A minibinder for a DUF4262 domain protein

The target was a DUF4262 domain-containing protein from Microbacteriaceae, with this sequence: MGAAKVRVMDSPNERAFADLKRMVDTYGWAVRHVLGIASAAPFSYTVGLTTRGWDELLITGLPADVADVFIRNAVDEQESRGAFQPGDRTDALTESGSVALIRVDDRRGLTAAERMLGDFEALQMVWPDSSGNLPWDIGYRNTPEAQPVLGPTPRPNRAP

The starting design was a 64-residue minibinder: MKLTAEELRKKTAEAGEKGDIKKYFELSRELAKVLKEEGIFKVKLPPEKEYIPVSLNGNPVDVQ

The site on the target included a strand around His33, the adjoining loop from Leu35 to Pro42, and a largely nonpolar patch formed by Pro63, Val66, Val69 and Phe70, with the acidic Asp65 and Asp68 alongside. The binder covered it with two helices, a long loop and a short strand. All structures and binding effects described here were computed, and none was measured.

The first candidate carried L31W in the binder's second helix, where Leu31 rested against target Pro63. It ranked far higher than the starting design and became the current lead. The binder shifted its pose, and Trp31 reached target Pro42, Gly61 and Leu62 as well as Pro63. The broad indole probably suited this surface because it could lie against proline rings and the exposed backbone at a glycine.

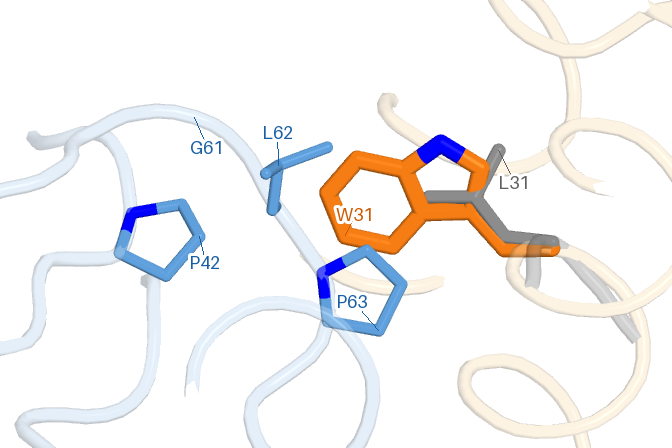
L31W beside target Pro42, Gly61, Leu62 and Pro63, with the old side chain in gray, the new one in orange and target residues in blue. Each close-up shows one of several predicted models, with close polar atoms joined by dashes; the text follows the consensus of the predictions, so the two can differ.

In the first helix, G16Y replaced a glycine that only grazed target Gly36 and Ile37. The modelled interaction became much weaker, and the edit was dropped. Tyr16 met target Leu35 and Ile37, but the pose moved, costing the hydrogen bonds from binder Ala13 and Tyr24 to the target backbone. There was apparently no room for a ring without displacing the helices.

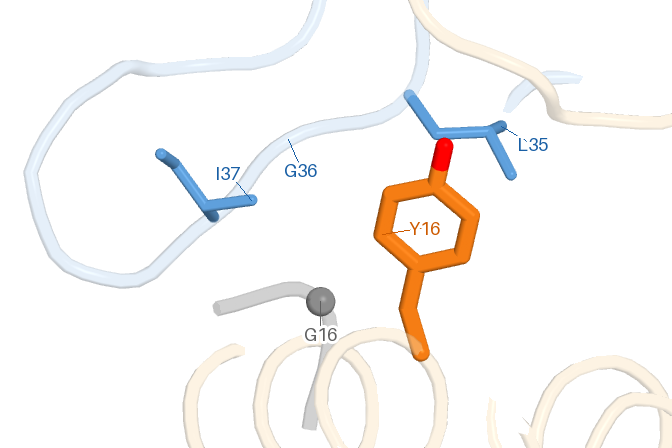
G16Y with target Leu35, Gly36 and Ile37.

The next candidate combined Y51L, P53L and L56I in and around the binder's strand. Tyr51 had no lasting contact, Pro53 brushed target His33 and Leu35, and Leu56 lay against target Leu35. Predicted to bind more tightly, this candidate became the current lead. Leu51 met target Ala64 and Asp65, while Ile56 touched target Leu35 and Ile37. Leu53 contacted target Asp19, Leu20, Val31 and Arg32 and formed a backbone hydrogen bond with His33. Removing proline frees a backbone amide, which may have helped the strands pair, although no edit was tested separately.

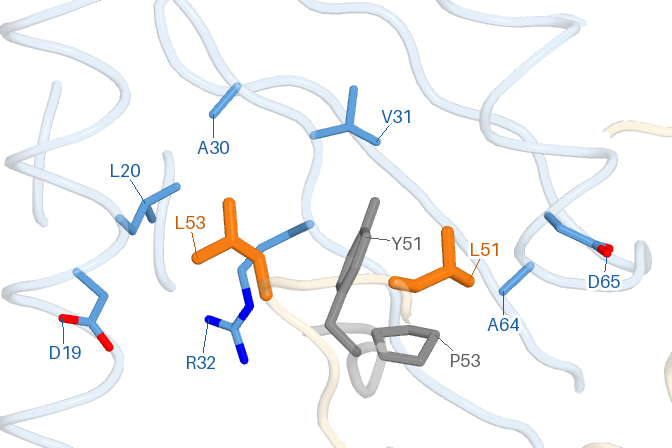
P53L and Y51L near target Leu20, Val31, Arg32, Ala64 and Asp65, with the old binder laid onto the new pose.

A13V enlarged a first-helix alanine that touched target Ile37 and shared a backbone hydrogen bond with target Ala38. The ranking hardly moved, so alanine stayed. Val13 kept both interactions and added packing against target Gly36 and Ala38, perhaps too superficial to matter.

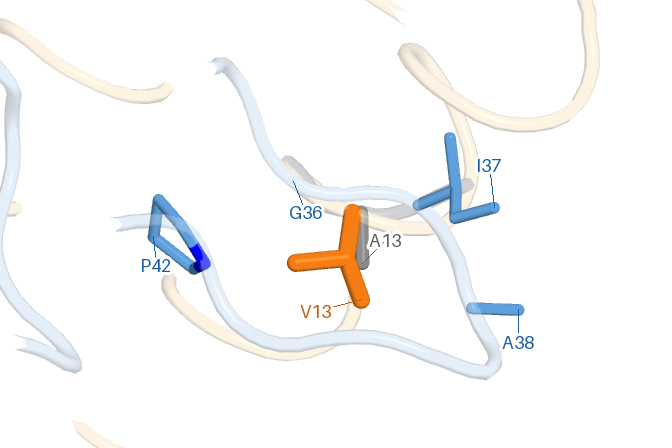
A13V with target Gly36, Ile37, Ala38 and Pro42.

In the second helix, A32L altered a residue that sat against target Pro63. This candidate ranked lower than the current lead and was set aside. Leu32 contacted target Val66 instead, while binder Ile40 left target Trp127 and gained a backbone hydrogen bond with target Glu95. The smaller alanine probably let the helix sit closer to the proline.

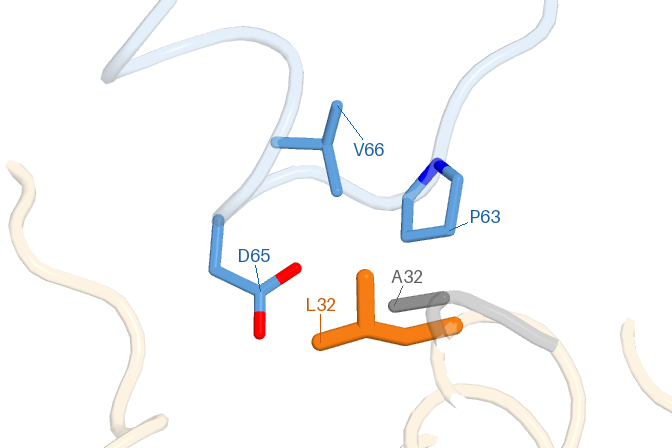
A32L with target Pro63, Asp65 and Val66.

S55D changed the serine just past the binder's strand, which hydrogen-bonded to target Arg32 and paired through its backbone with target His33 and Leu35. The candidate was predicted to bind much more tightly and took over as the current lead. Asp55 itself only skimmed target Val34, and the backbone pairing now ran through binder Val54. Elsewhere, binder Glu17, Glu38 and Gly39 gained contacts with target Ile37, Ser130 and Glu95, respectively, while binder Arg29 lost its salt bridge to target Asp65. The aspartate's own contacts did not explain the gain, which may have come from this wider resettling.

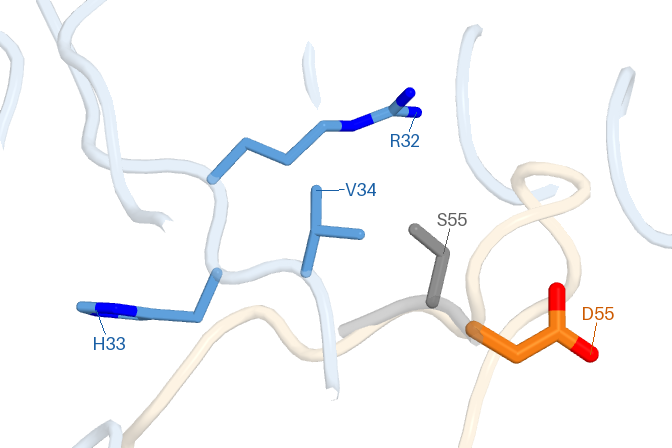
S55D with target Arg32, His33 and Val34.

F41Y added a hydroxyl to the binder loop's phenylalanine, which lay on target Val66 and Phe70. Predicted binding was essentially unchanged, and the edit was not kept. Tyr41 touched the same pair, suggesting that the ring did the work in either form.

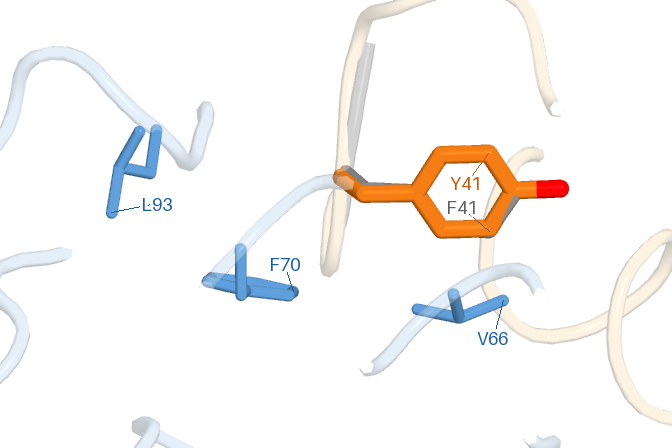
F41Y with target Val66, Phe70 and Leu93.

R9Y exchanged a first-helix arginine that leaned on target Ala146. The candidate ranked about level with the current lead, which stayed in place. Tyr9 made the same contact, so the positive charge seemed unnecessary there.

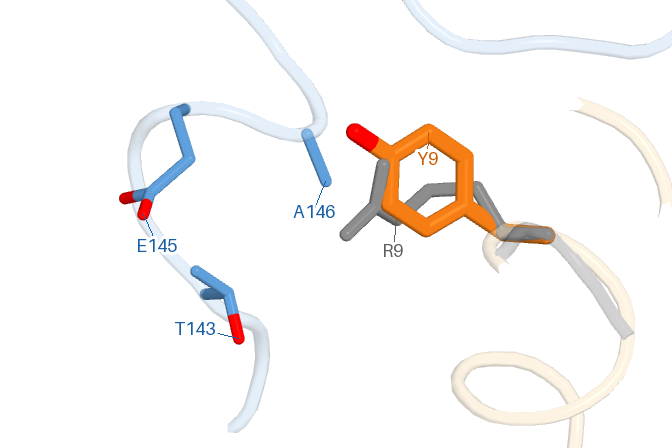
R9Y with target Thr143, Glu145 and Ala146.

A13Y, S28V and P60L came together. Binder Ala13 had engaged target Ile37 and Ala38, binder Ser28 had just reached target Pro63, and binder Pro60 had rested on target Pro12 and Ala16. The modelled interaction weakened sharply, and all three edits were discarded. Tyr13 extended to target Ala41 and Pro42 but lacked the backbone bond to Ala38. Val28 packed against target Pro63, and Leu60 kept target Ala16 while forming a backbone bond with Pro12. The tyrosine may have crowded the target loop, but its share of the loss could not be separated.

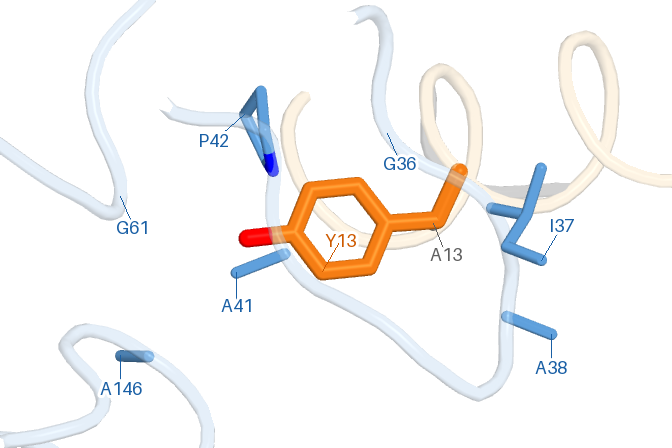
A13Y with target Gly36, Ile37, Ala38, Ala41 and Pro42.

V54I lengthened a binder strand residue that touched target Arg32 and Val34 and paired with the backbone of His33 and Leu35. The ranking was much the same, and valine was retained. Ile54 preserved all these contacts, as might be expected of another beta-branched residue suited to a strand.

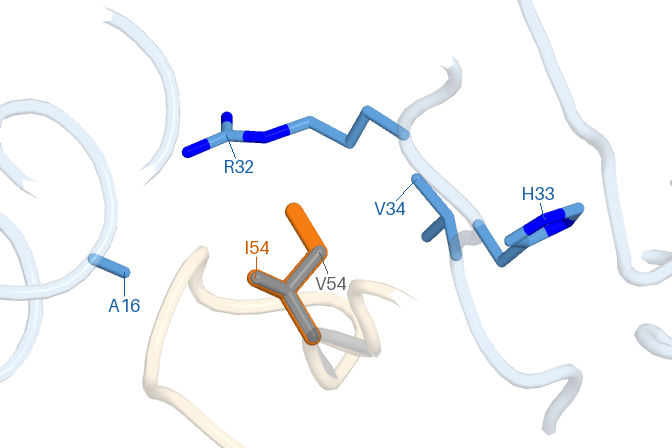
V54I with target Ala16, Arg32, His33 and Val34.

L51A trimmed the binder leucine that by then nestled among target His33, Ala64, Asp65 and Asp68. This candidate was predicted to bind far more weakly, so leucine stayed. Ala51 touched only target Val31, and binder Ala32 and Val43 also lost their packing. A methyl group was probably too short to span the space between the target's strand and helix, with effects that spread along the interface.

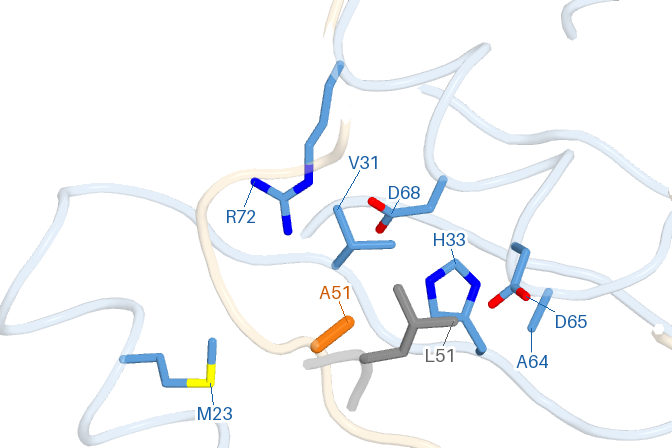
L51A with target Val31, His33, Ala64, Asp65 and Asp68.

Another candidate joined L35I, L53T and V54Q. The binder's Leu35 had lain on target Pro63, its Leu53 on target His33 and Leu35, and its Val54 on target Arg32 and Val34. The combination ranked far lower and was not carried forward. Ile35 added a contact with target Val66, but Thr53 lost target His33, and Gln54 lost target Val34 despite keeping its backbone bonds. Poorer nonpolar packing along the strand was a plausible cause, though the helix edit could also have contributed.

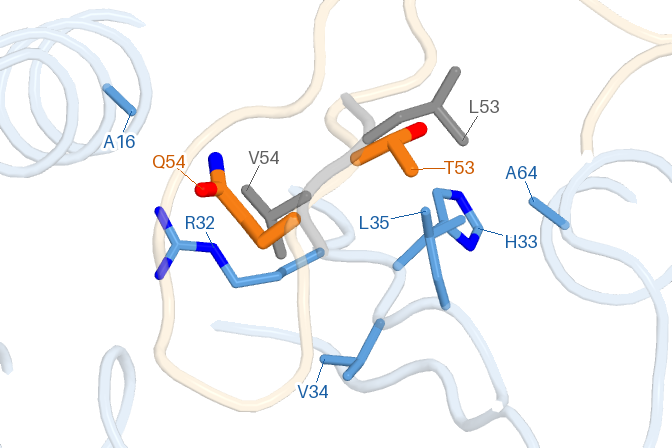
V54Q and L53T with target Arg32, His33, Val34 and Leu35.

E17D, Y24F and L51F were also tried as a group. Binder Glu17 and Tyr24 had hydrogen-bonded to the target backbone at Ala38 and Gly36, respectively, and binder Leu51 had sat between the target's strand and helix. Predicted binding became much weaker, leaving the current lead in place. Asp17 and Phe51 kept their predecessors' partners, whereas Phe24, lacking the hydroxyl, lost both its bond and its packing with target Gly36. Binder Ala13 lost its backbone bond too, and binder Lys49 gained a salt bridge to target Asp68 while approaching the like-charged target Arg72. A looser hold on the target loop may have mattered, but no single edit could be blamed.

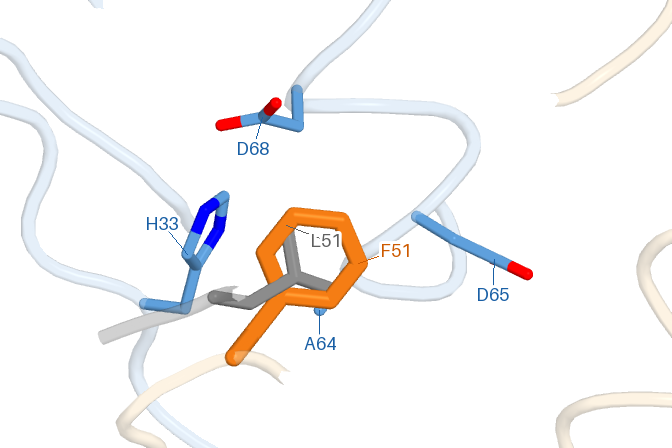
L51F with target His33, Ala64, Asp65 and Asp68.

E17D appeared again with I52V and D55A. Binder Glu17 had engaged target Ile37 and Ala38, and binder Asp55 had lightly touched target Val34. Binder Ile52 had packed against target Leu20 and Met23 and paired with the backbone of His33. The candidate ranked far below the current lead and was dropped. In a shifted pose, Asp17 kept its contacts, Val52 had no stable partner, and Ala55 only grazed target His33. Either the lost grip at position 52 or the removal of Asp55 could have been responsible, and a cost from shortening Glu17 was not excluded.

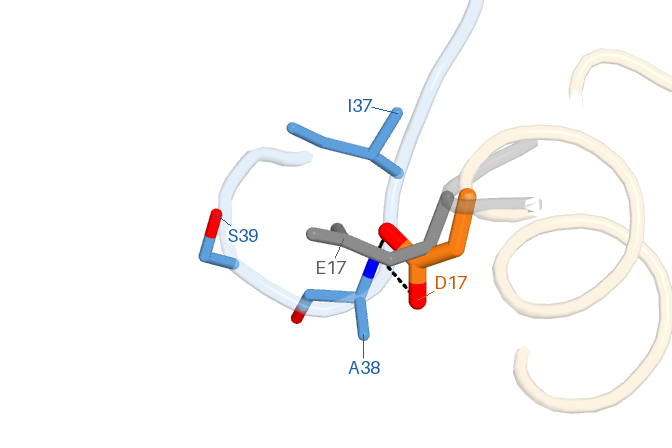
E17D with target Ile37, Ala38 and Ser39.

R9A removed most of the binder side chain that reached target Ala146. The modelled interaction stayed about as strong, and the edit was not adopted. Ala9 made no persistent contact, while binder Glu6 gained a hydrogen bond to the backbone of target Thr143. The arginine's contact appeared dispensable.

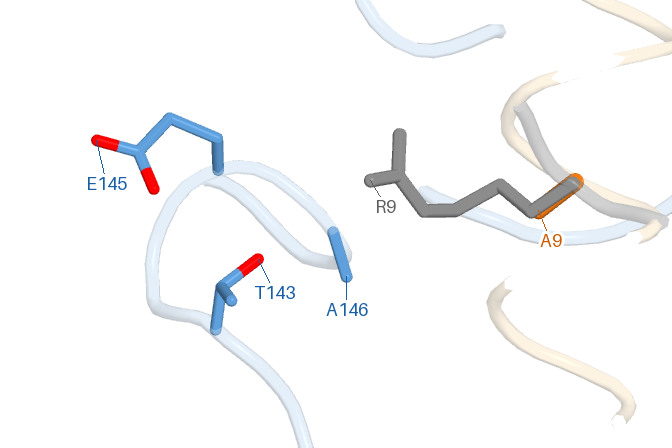
R9A with target Thr143, Glu145 and Ala146.

A13M put a long, flexible side chain in place of the binder alanine beside target Ile37 and Ala38. No clear change in rank followed, and alanine remained. Met13 touched target Gly36, Ile37 and Pro42 and kept the backbone bond to Ala38. As with valine, the extra bulk seemed to be accommodated without benefit.

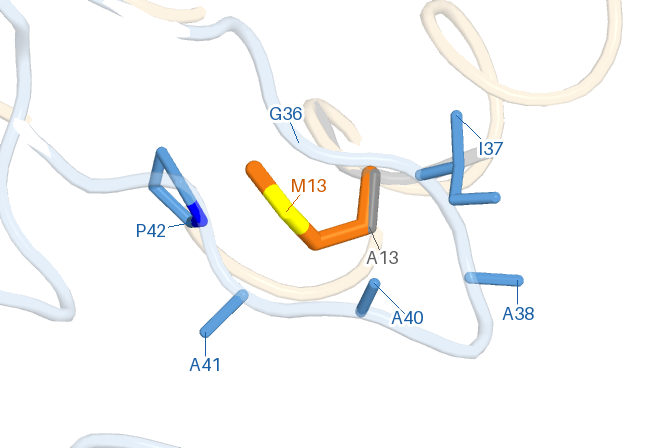
A13M with target Gly36, Ile37, Ala38 and Pro42.

R9S placed a small polar residue where the binder's arginine met target Ala146. This candidate was predicted to bind about as tightly as the current lead and did not replace it. Ser9 had no regular contact with the target, again suggesting a peripheral position.

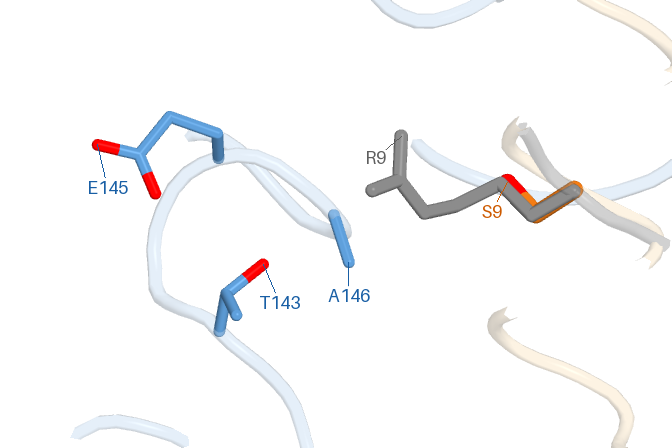
R9S with target Thr143, Glu145 and Ala146.

The best design overall carried L31W, Y51L, P53L, S55D and L56I. It ranked far higher than the start, and its interface was predicted with confidence. Its sequence was: MKLTAEELRKKTAEAGEKGDIKKYFELSREWAKVLKEEGIFKVKLPPEKELILVDINGNPVDVQ

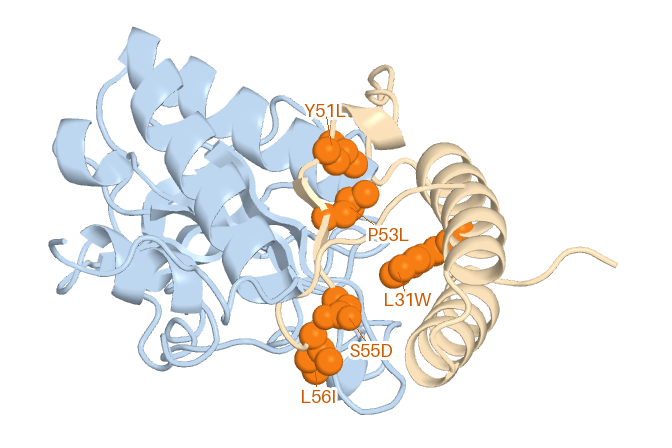
The whole final complex, with the target in pale blue, the binder in pale orange and the side chains that differ from the start as orange spheres.

Against this target, the predictions most clearly favored three binder residues: tryptophan at position 31 to cover target Pro42 and Pro63, leucine at 51 to span the target's strand and helix, and aspartate at 55, whose advantage was not explained by direct contact. The favored strand had nonpolar Ile52, Leu53 and Val54 and paired with the target backbone at His33 and Leu35, while binder Glu17 and Tyr24 hydrogen-bonded to the adjoining target loop. Support for those side chains was less direct, since it came mainly from grouped edits.

The predictions tolerated tyrosine, alanine or serine at binder position 9, valine or methionine at 13, tyrosine at 41 and isoleucine at 54. They disfavored bulk in place of binder Gly16 or Ala32, truncation of Leu51, and combinations that made the strand more polar or gave up hydrogen bonds to target Gly36 and Ala38.